The target was methylated-DNA--protein-cysteine methyltransferase.

Target sequence: MTLAGHRTHTVVDSPVGPLTLVAAGGTLAGLYMRRQRHRPPEETFGEPDPEPFTEVVEQLRAYFDGRLTAFELPMVFDGTPFQRRVWAALRDIPYGETITYGQLADRIGQPGAARAVGLANGKNPIGIIVPCHRVVGSTGHLTGYGGGLATKQQLLDLERGVAGACLF

Starting minibinder sequence: MKISDEQADRVVSNYLKQFDDPDPEEAKEFFKKLLKFALEKAGEDFKPETDEELEKALDEFVDENYEWLEKNQ

Modelled complex:
Amino acid sequence: MTLAGHRTHTVVDSPVGPLTLVAAGGTLAGLYMRRQRHRPPEETFGEPDPEPFTEVVEQLRAYFDGRLTAFELPMVFDGTPFQRRVWAALRDIPYGETITYGQLADRIGQPGAARAVGLANGKNPIGIIVPCHRVVGSTGHLTGYGGGLATKQQLLDLERGVAGACLF
Amino acid sequence: MKISDEQADRVVSNYLKQFDDPDPEEAKEFFKKLLKFALEKAGEDFKPETDEELEKALDEFVDENYEWLEKNQ
Repeated sequence: MTLAGHRTHTVVDSPVGPLTLVAAGGTLAGLYMRRQRHRPPEETFGEPDPEPFTEVVEQLRAYFDGRLTAFELPMVFDGTPFQRRVWAALRDIPYGETITYGQLADRIGQPGAARAVGLANGKNPIGIIVPCHRVVGSTGHLTGYGGGLATKQQLLDLERGVAGACLF
Repeated sequence: MKISDEQADRVVSNYLKQFDDPDPEEAKEFFKKLLKFALEKAGEDFKPETDEELEKALDEFVDENYEWLEKNQ
């Protein structure tokens, strides 16, 4: 899909390493870590251009500083109907909270589909902003994150620390 | 195409690292069968030579068949 434009990208530093942001026609379409499962080939990211990402970068900075608990950004998703349902449901998981893969399956009306849901969760094209890191296994152990378990733990620790500190 | 049980086990084990299944042994058996089915559907002319190519074939099959997975879990 090519919406009135071409892909552009920028790379920004973060506490979890460099993040590659991708836009399609000026709208955020991807956020990838350097070492990430299902990371698209570099040639698909388009030309370097930081302009479309000014607000994205500002919100990411605020998020990592613990000053932002919900992203408000226009985004475009390219995926199957099932994937899009899963990704949409991820956006409803509150900051600082987690749910299990089975609970996510229940939320999309597909009880018993934890396996399919987990696979779609791992294909999330806009990591961090669409919070696939907030989905955990039923044992509570951190497994299954495209950017690595250390990164998933870092994101959860950030959110849980800010949530606890904001008891006021 | 035929693949060894050992190769199927290795490919599927790596594939499942992306997600925490509550029954890892059952999940491994399920996806080994799914990989073999995907290779049968691809036909005799598809001859992957590496674990990476096999994993990609499994992944593409999963993406094309989420509805089937929903019904057969």

All structures and binding effects here were computed, not measured, and may be mistaken.

## Design 1

The binder was mutated from D to H at position 59, in helix 3, where the aspartate formed a salt bridge with target K123. In the presence of this mutation, predicted binding appeared diminished, and the starting design remained the baseline. The complex could not be modelled reliably, but histidine, being mostly neutral, was probably a poor partner for the lysine.

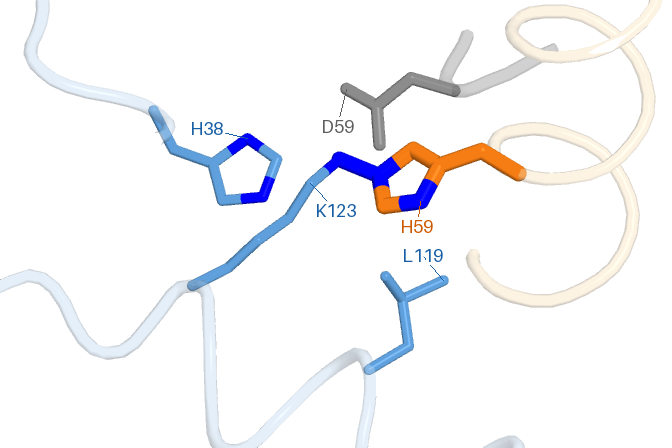
D to H at position 59 near target H38, L119 and K123, with the old side chain gray, the new one orange and target residues blue. Throughout, dashed lines are the polar contacts of just the one model drawn; the text goes by what most predictions agree on, which may be fewer bonds.

## Design 2

The mutations were F to W at position 19 and Y to P at position 66. The loop residue F19 lay against target Y101, A114, R115 and G118, while Y66, in helix 4, touched target F82, Q83 and A120 and hydrogen-bonded to Q83. Introducing the pair was predicted to raise binding, and it became the baseline. W19 retained Y101 and G118, and P66 only F82, so direct contacts did not explain the gain.

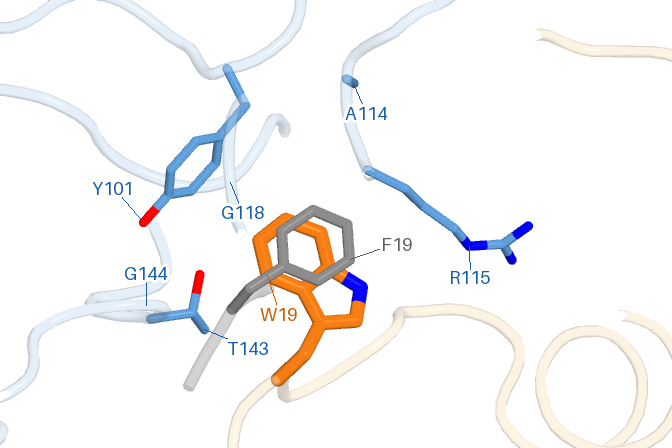
F to W at position 19, with target Y101, A114, R115 and G118.

## Design 3

This design combined N to K at position 14 with E to P at position 64. The original residues only grazed target R37 and T80, respectively. Predicted affinity worsened greatly, and both mutations were dropped. No dependable model emerged. Proline may have distorted helix 3, or lysine may have been repelled by R37.

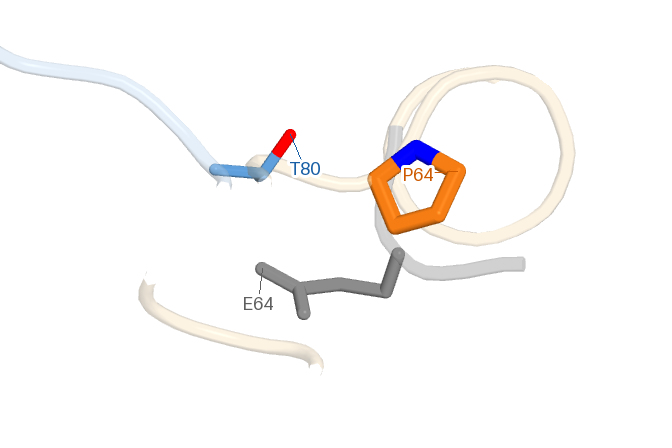
E to P at position 64 near target T80, overlaid on the earlier design's pose.

## Design 4

The mutations were Q to N at position 18 and D to A at position 63. Q18, in helix 1, touched target R37 and L119 and hydrogen-bonded to H38. D63, in helix 3, bonded to target Q83 and K123. Carrying both, the binder formed a weaker predicted interaction than the baseline, which was retained. Its placement was uncertain, but either shorter side chain could have broken polar links.

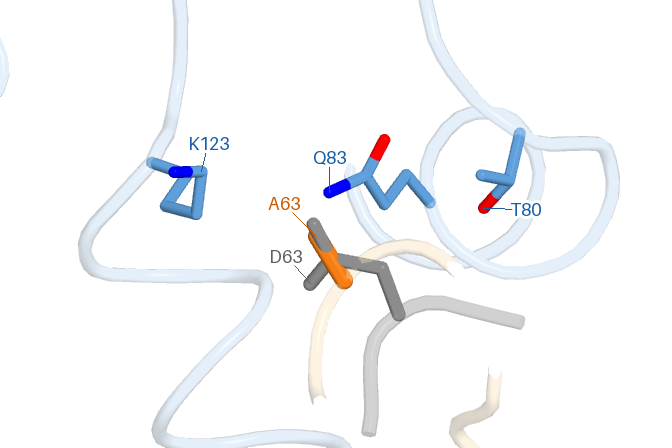
D to A at position 63, with target T80, Q83 and K123.

## Design 5

D to S at position 23 altered a loop residue with no lasting target contact, and P to S at position 66 replaced the ring resting on target F82. The pair seemed to hurt predicted binding and was discarded. The binder could not be placed with confidence, though serine plausibly offered F82 too little nonpolar surface.

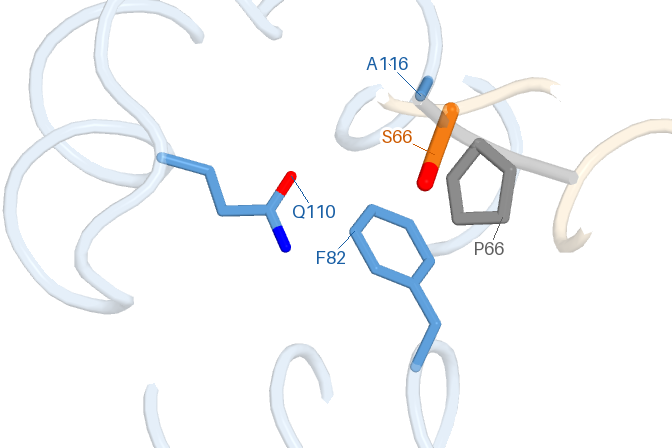
P to S at position 66, with target F82, Q110 and A116.

## Design 6

The mutations were F to Y at position 31, in helix 2 against target R115 and L119, and E to V at position 70, in helix 4 against target A113. In their presence, predicted binding appeared essentially unaffected, and the baseline stood. Y31 lost steady contact, whereas V70 met target F82 and Q110, and binder W19 and F30 reached R115. Gains and losses may have cancelled.

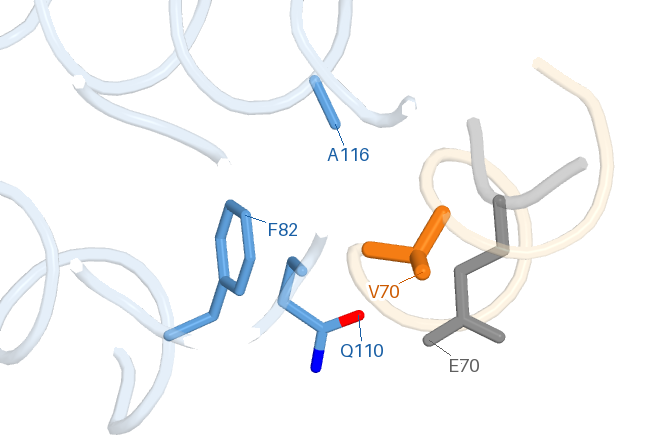
E to V at position 70 with target F82, Q110 and A116, the old binder overlaid on the new pose.

## Design 7

D to V at position 20 changed a loop residue touching target T143, and L to E at position 69 changed a helix 4 residue touching target A116. Introducing them was predicted to leave binding about intact, and neither was kept. V20 still met T143, while E69 hydrogen-bonded to the target backbone at A114, R115 and A116. Those bonds perhaps only repaid the cost of stripping water from a carboxylate.

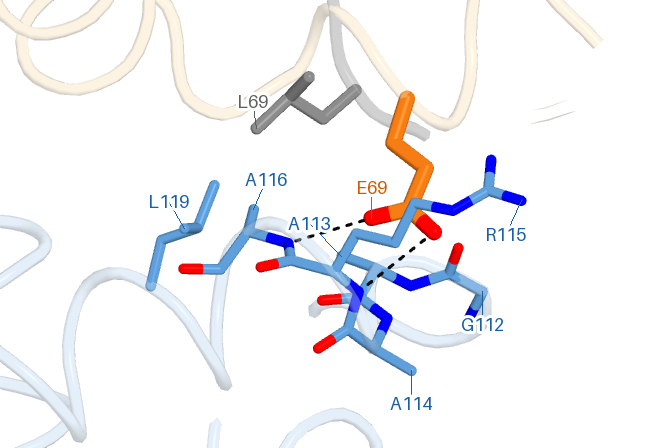
L to E at position 69, with target A113, A114, R115 and A116.

## Design 8

The sole mutation was D to Y at position 20, again beside target T143. Predicted affinity was roughly maintained, and the baseline was unchanged. Tyrosine touched T143 just as aspartate and valine had, suggesting that this contact cared little about charge or size.

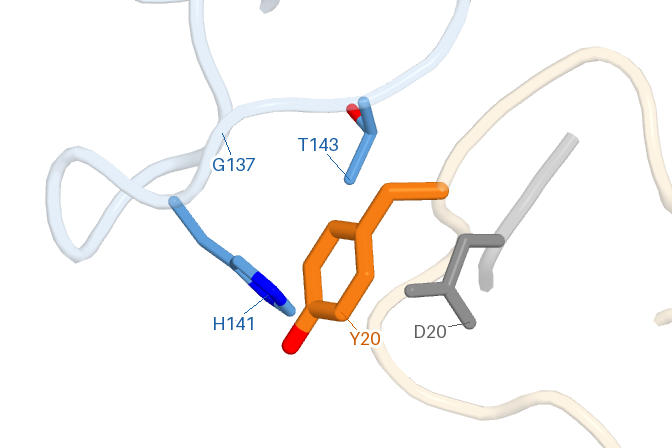
D to Y at position 20, with target G137, H141 and T143.

## Design 9

Q to E at position 18 replaced the hydrogen-bond partner of target H38, and W to S at position 19 removed the ring lying on target Y101 and G118. Carrying these mutations, the binder was predicted to interact more weakly than the baseline and was set aside. No reliable arrangement was found. Losing either the amide's hydrogen-bond donor or the broad aromatic surface could have been responsible.

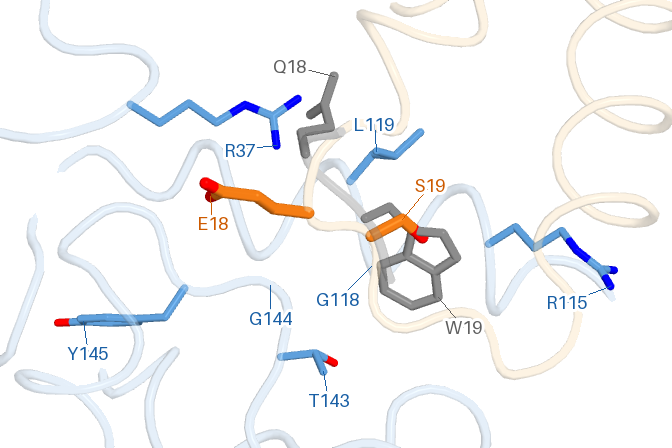
Q to E at position 18 and W to S at position 19, with target R37, R115, G118 and L119.

## Design 10

The mutations were D to V at position 21, a loop residue salt-bridged to target R115, and V to I at position 62, in helix 3 at the fringe of target L119. Together they seemed to hurt predicted binding and were not adopted. The model was too uncertain to show contacts, but loss of the charge facing R115 was a plausible cause.

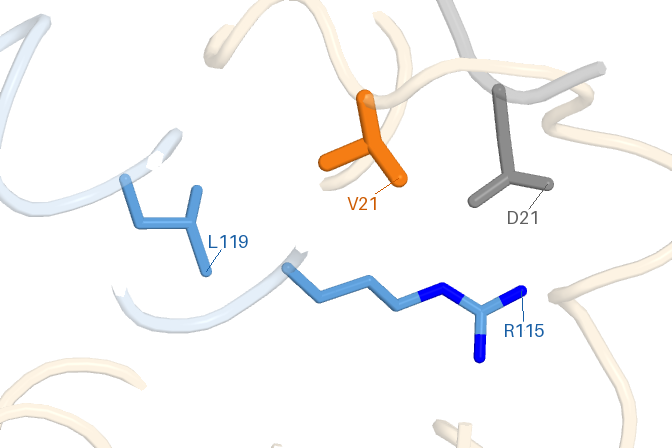
D to V at position 21 near target R115 and L119, overlaid on the earlier design's pose.

## Design 11

D to E at position 21 lengthened the acid paired with target R115, and E to I at position 70 replaced the residue touching target A113. In their presence, predicted binding appeared enhanced, and this design became the baseline. E21 preserved the salt bridge, I70 contacted target Q110 and A113, and binder F30 and Q73 engaged R115. Longer reach, added nonpolar packing or both may have helped.

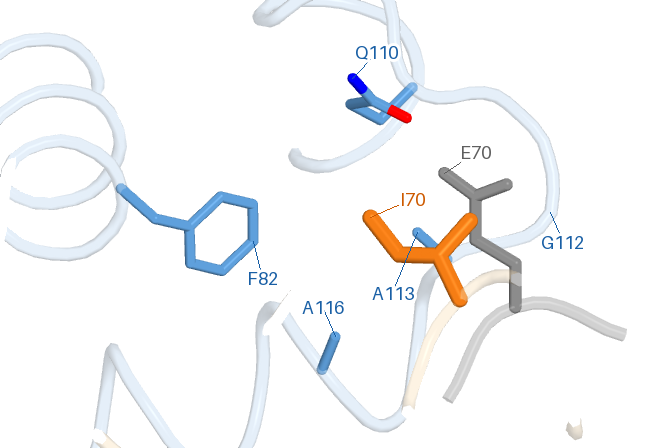
E to I at position 70, with target F82, Q110, A113 and A116.

## Design 12

The mutations were N to Q at position 14, which had no persistent target contact, and L to I at position 69, which touched target A116. Introducing them was predicted to raise binding greatly, and both entered the baseline. Q14 stayed clear of the target, but I69 spanned R115, A116 and L119. Binder I70 also reached A116, and D20 hydrogen-bonded to the backbone of target G144. Isoleucine's branching probably fitted the target helix better, although it was not tested alone.

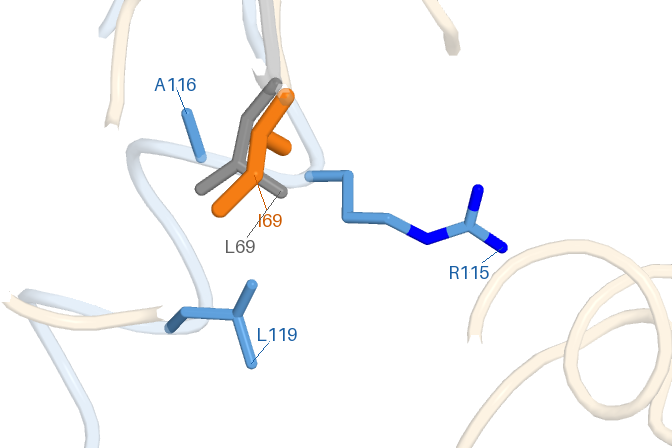
L to I at position 69, with target R115, A116 and L119.

## Design 13

Y to W at position 15 enlarged a helix 1 residue that only brushed target L119. Predicted affinity improved, and the mutation joined the baseline. W15 was just as marginal to L119, so the contacts offered no explanation.

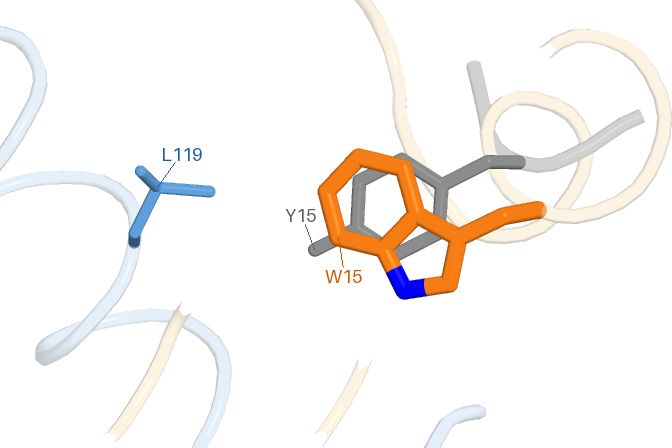
Y to W at position 15, with target L119.

## Design 14

This design paired Q to E at position 18 with E to L at position 26. Q18 hydrogen-bonded to target H38 and, through a backbone link, to R37, while E26, in helix 2, formed a salt bridge with target R115. Carrying both, the binder had a far weaker predicted interaction, and the baseline stayed. E18 held R37 but lost H38, and L26 made no stable contact. Either missing polar link could have mattered.

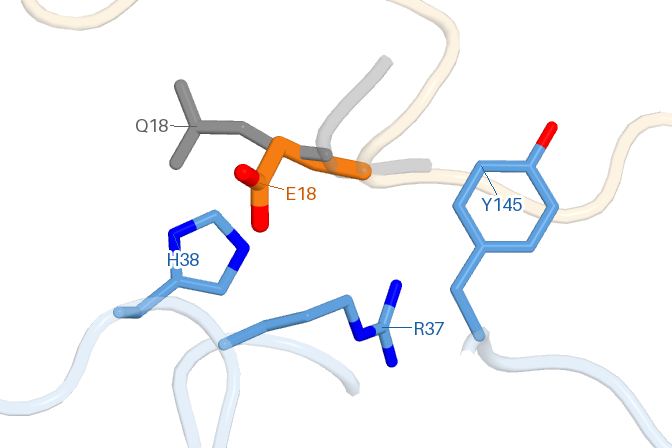
Q to E at position 18, with target R37, H38 and Y145.

## Design 15

Q to S at position 18 shortened the residue bonded to target R37 and H38, and I to G at position 69 removed the side chain covering target R115, A116 and L119. The pair seemed to hurt predicted binding severely and was abandoned. No trustworthy model resulted. Serine probably fell short of H38, and glycine may have left a gap and loosened helix 4.

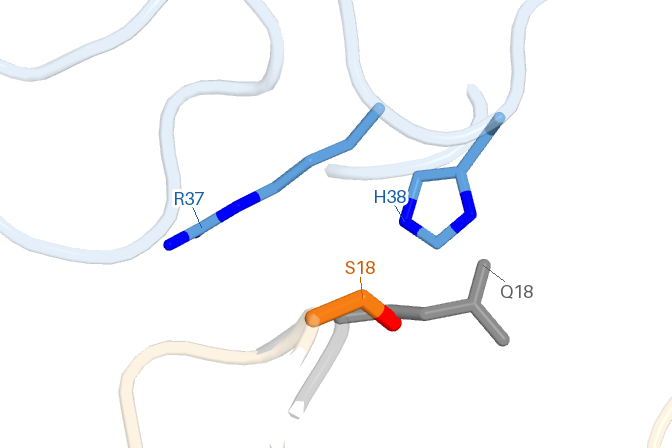
Q to S at position 18 near target R37 and H38, overlaid on the earlier design's pose.

## Design 16

D to W at position 63 replaced the acid that hydrogen-bonded to target Q83 and formed a salt bridge with target K123. In its presence, predicted binding appeared sharply diminished, and the aspartate was retained. W63 lay against L119 and K123 but made neither bond, and binder W19 lost contact with K123. Added bulk apparently could not replace polar pairing, consistent with the earlier alanine design.

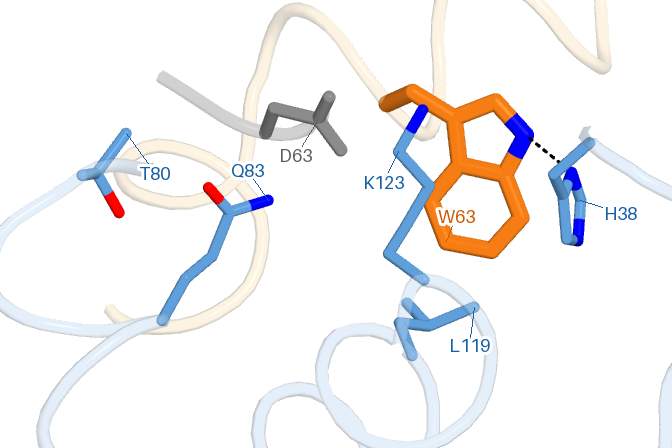
D to W at position 63, with target Q83, L119 and K123.

## Design 17

The mutations were F to L at position 31 and I to F at position 69. Both original residues touched target R115 and L119, and I69 also met A116. Introducing the pair was predicted to lower binding greatly, so neither was kept. The complex was poorly defined, but exchanging large and small side chains may have spoiled the fit despite preserving nonpolar character.

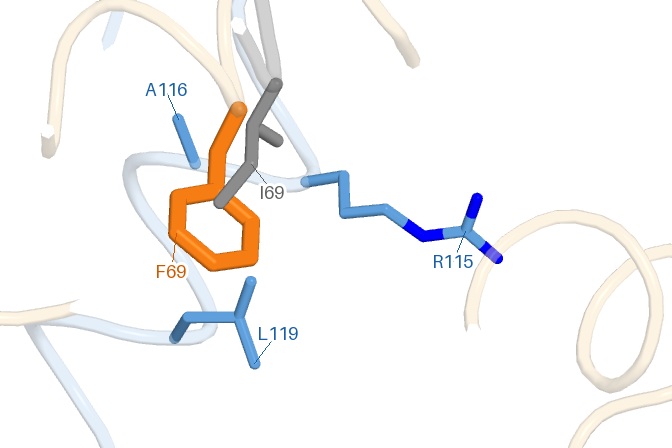
I to F at position 69 near target R115, A116 and L119, overlaid on the earlier design's pose.

## What the predictions favored

The best was design 13, which accumulated the mutations of designs 2, 11, 12 and 13. Its interface was modelled with confidence, and it was predicted to bind far better than the starting design.

Final sequence: MKISDEQADRVVSQWLKQWDEPDPEEAKEFFKKLLKFALEKAGEDFKPETDEELEKALDEFVDENPEWIIKNQ

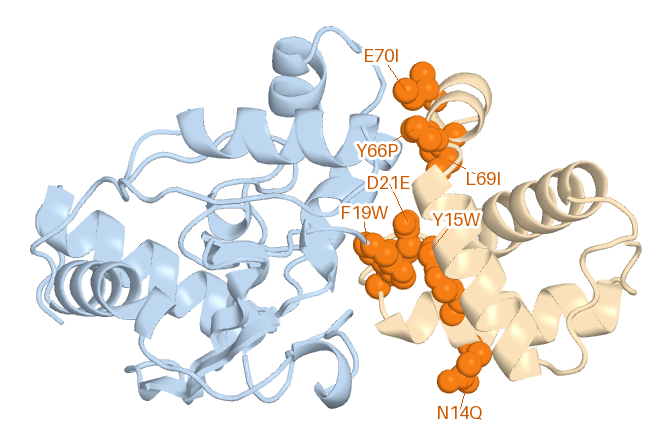
The final complex, with the target pale blue, the binder pale orange and side chains differing from the start as orange spheres.

The predictions favored a nonpolar center over the target helix bearing R115, A116 and L119, supplied by binder F30, F31, V62 and I69. Binder P66 and I70 extended it to target F82, and the large ring of W19 ended up against target H38, L119, G122 and K123. Tryptophan was also preferred at position 15, for reasons that remained unclear.

Around this center, the models favored acids at binder positions 21 and 26 for target R115, and at 59 and 63 for target K123, with D63 also bonding to Q83. Glutamine at position 18 served target H38, and every design that replaced it fared worse, though always with a second mutation. Position 20 was tolerant when tested, before its aspartate came to bond with target R37 and G144.

The predictions argued against removing the acids at 21, 26, 59 and 63, most directly at 59 and 63, which were mutated alone. With less certainty, since these mutations came in pairs, they also disfavored serine at 19 or 66, leucine at 31, glycine or phenylalanine at 69, and proline within helix 3.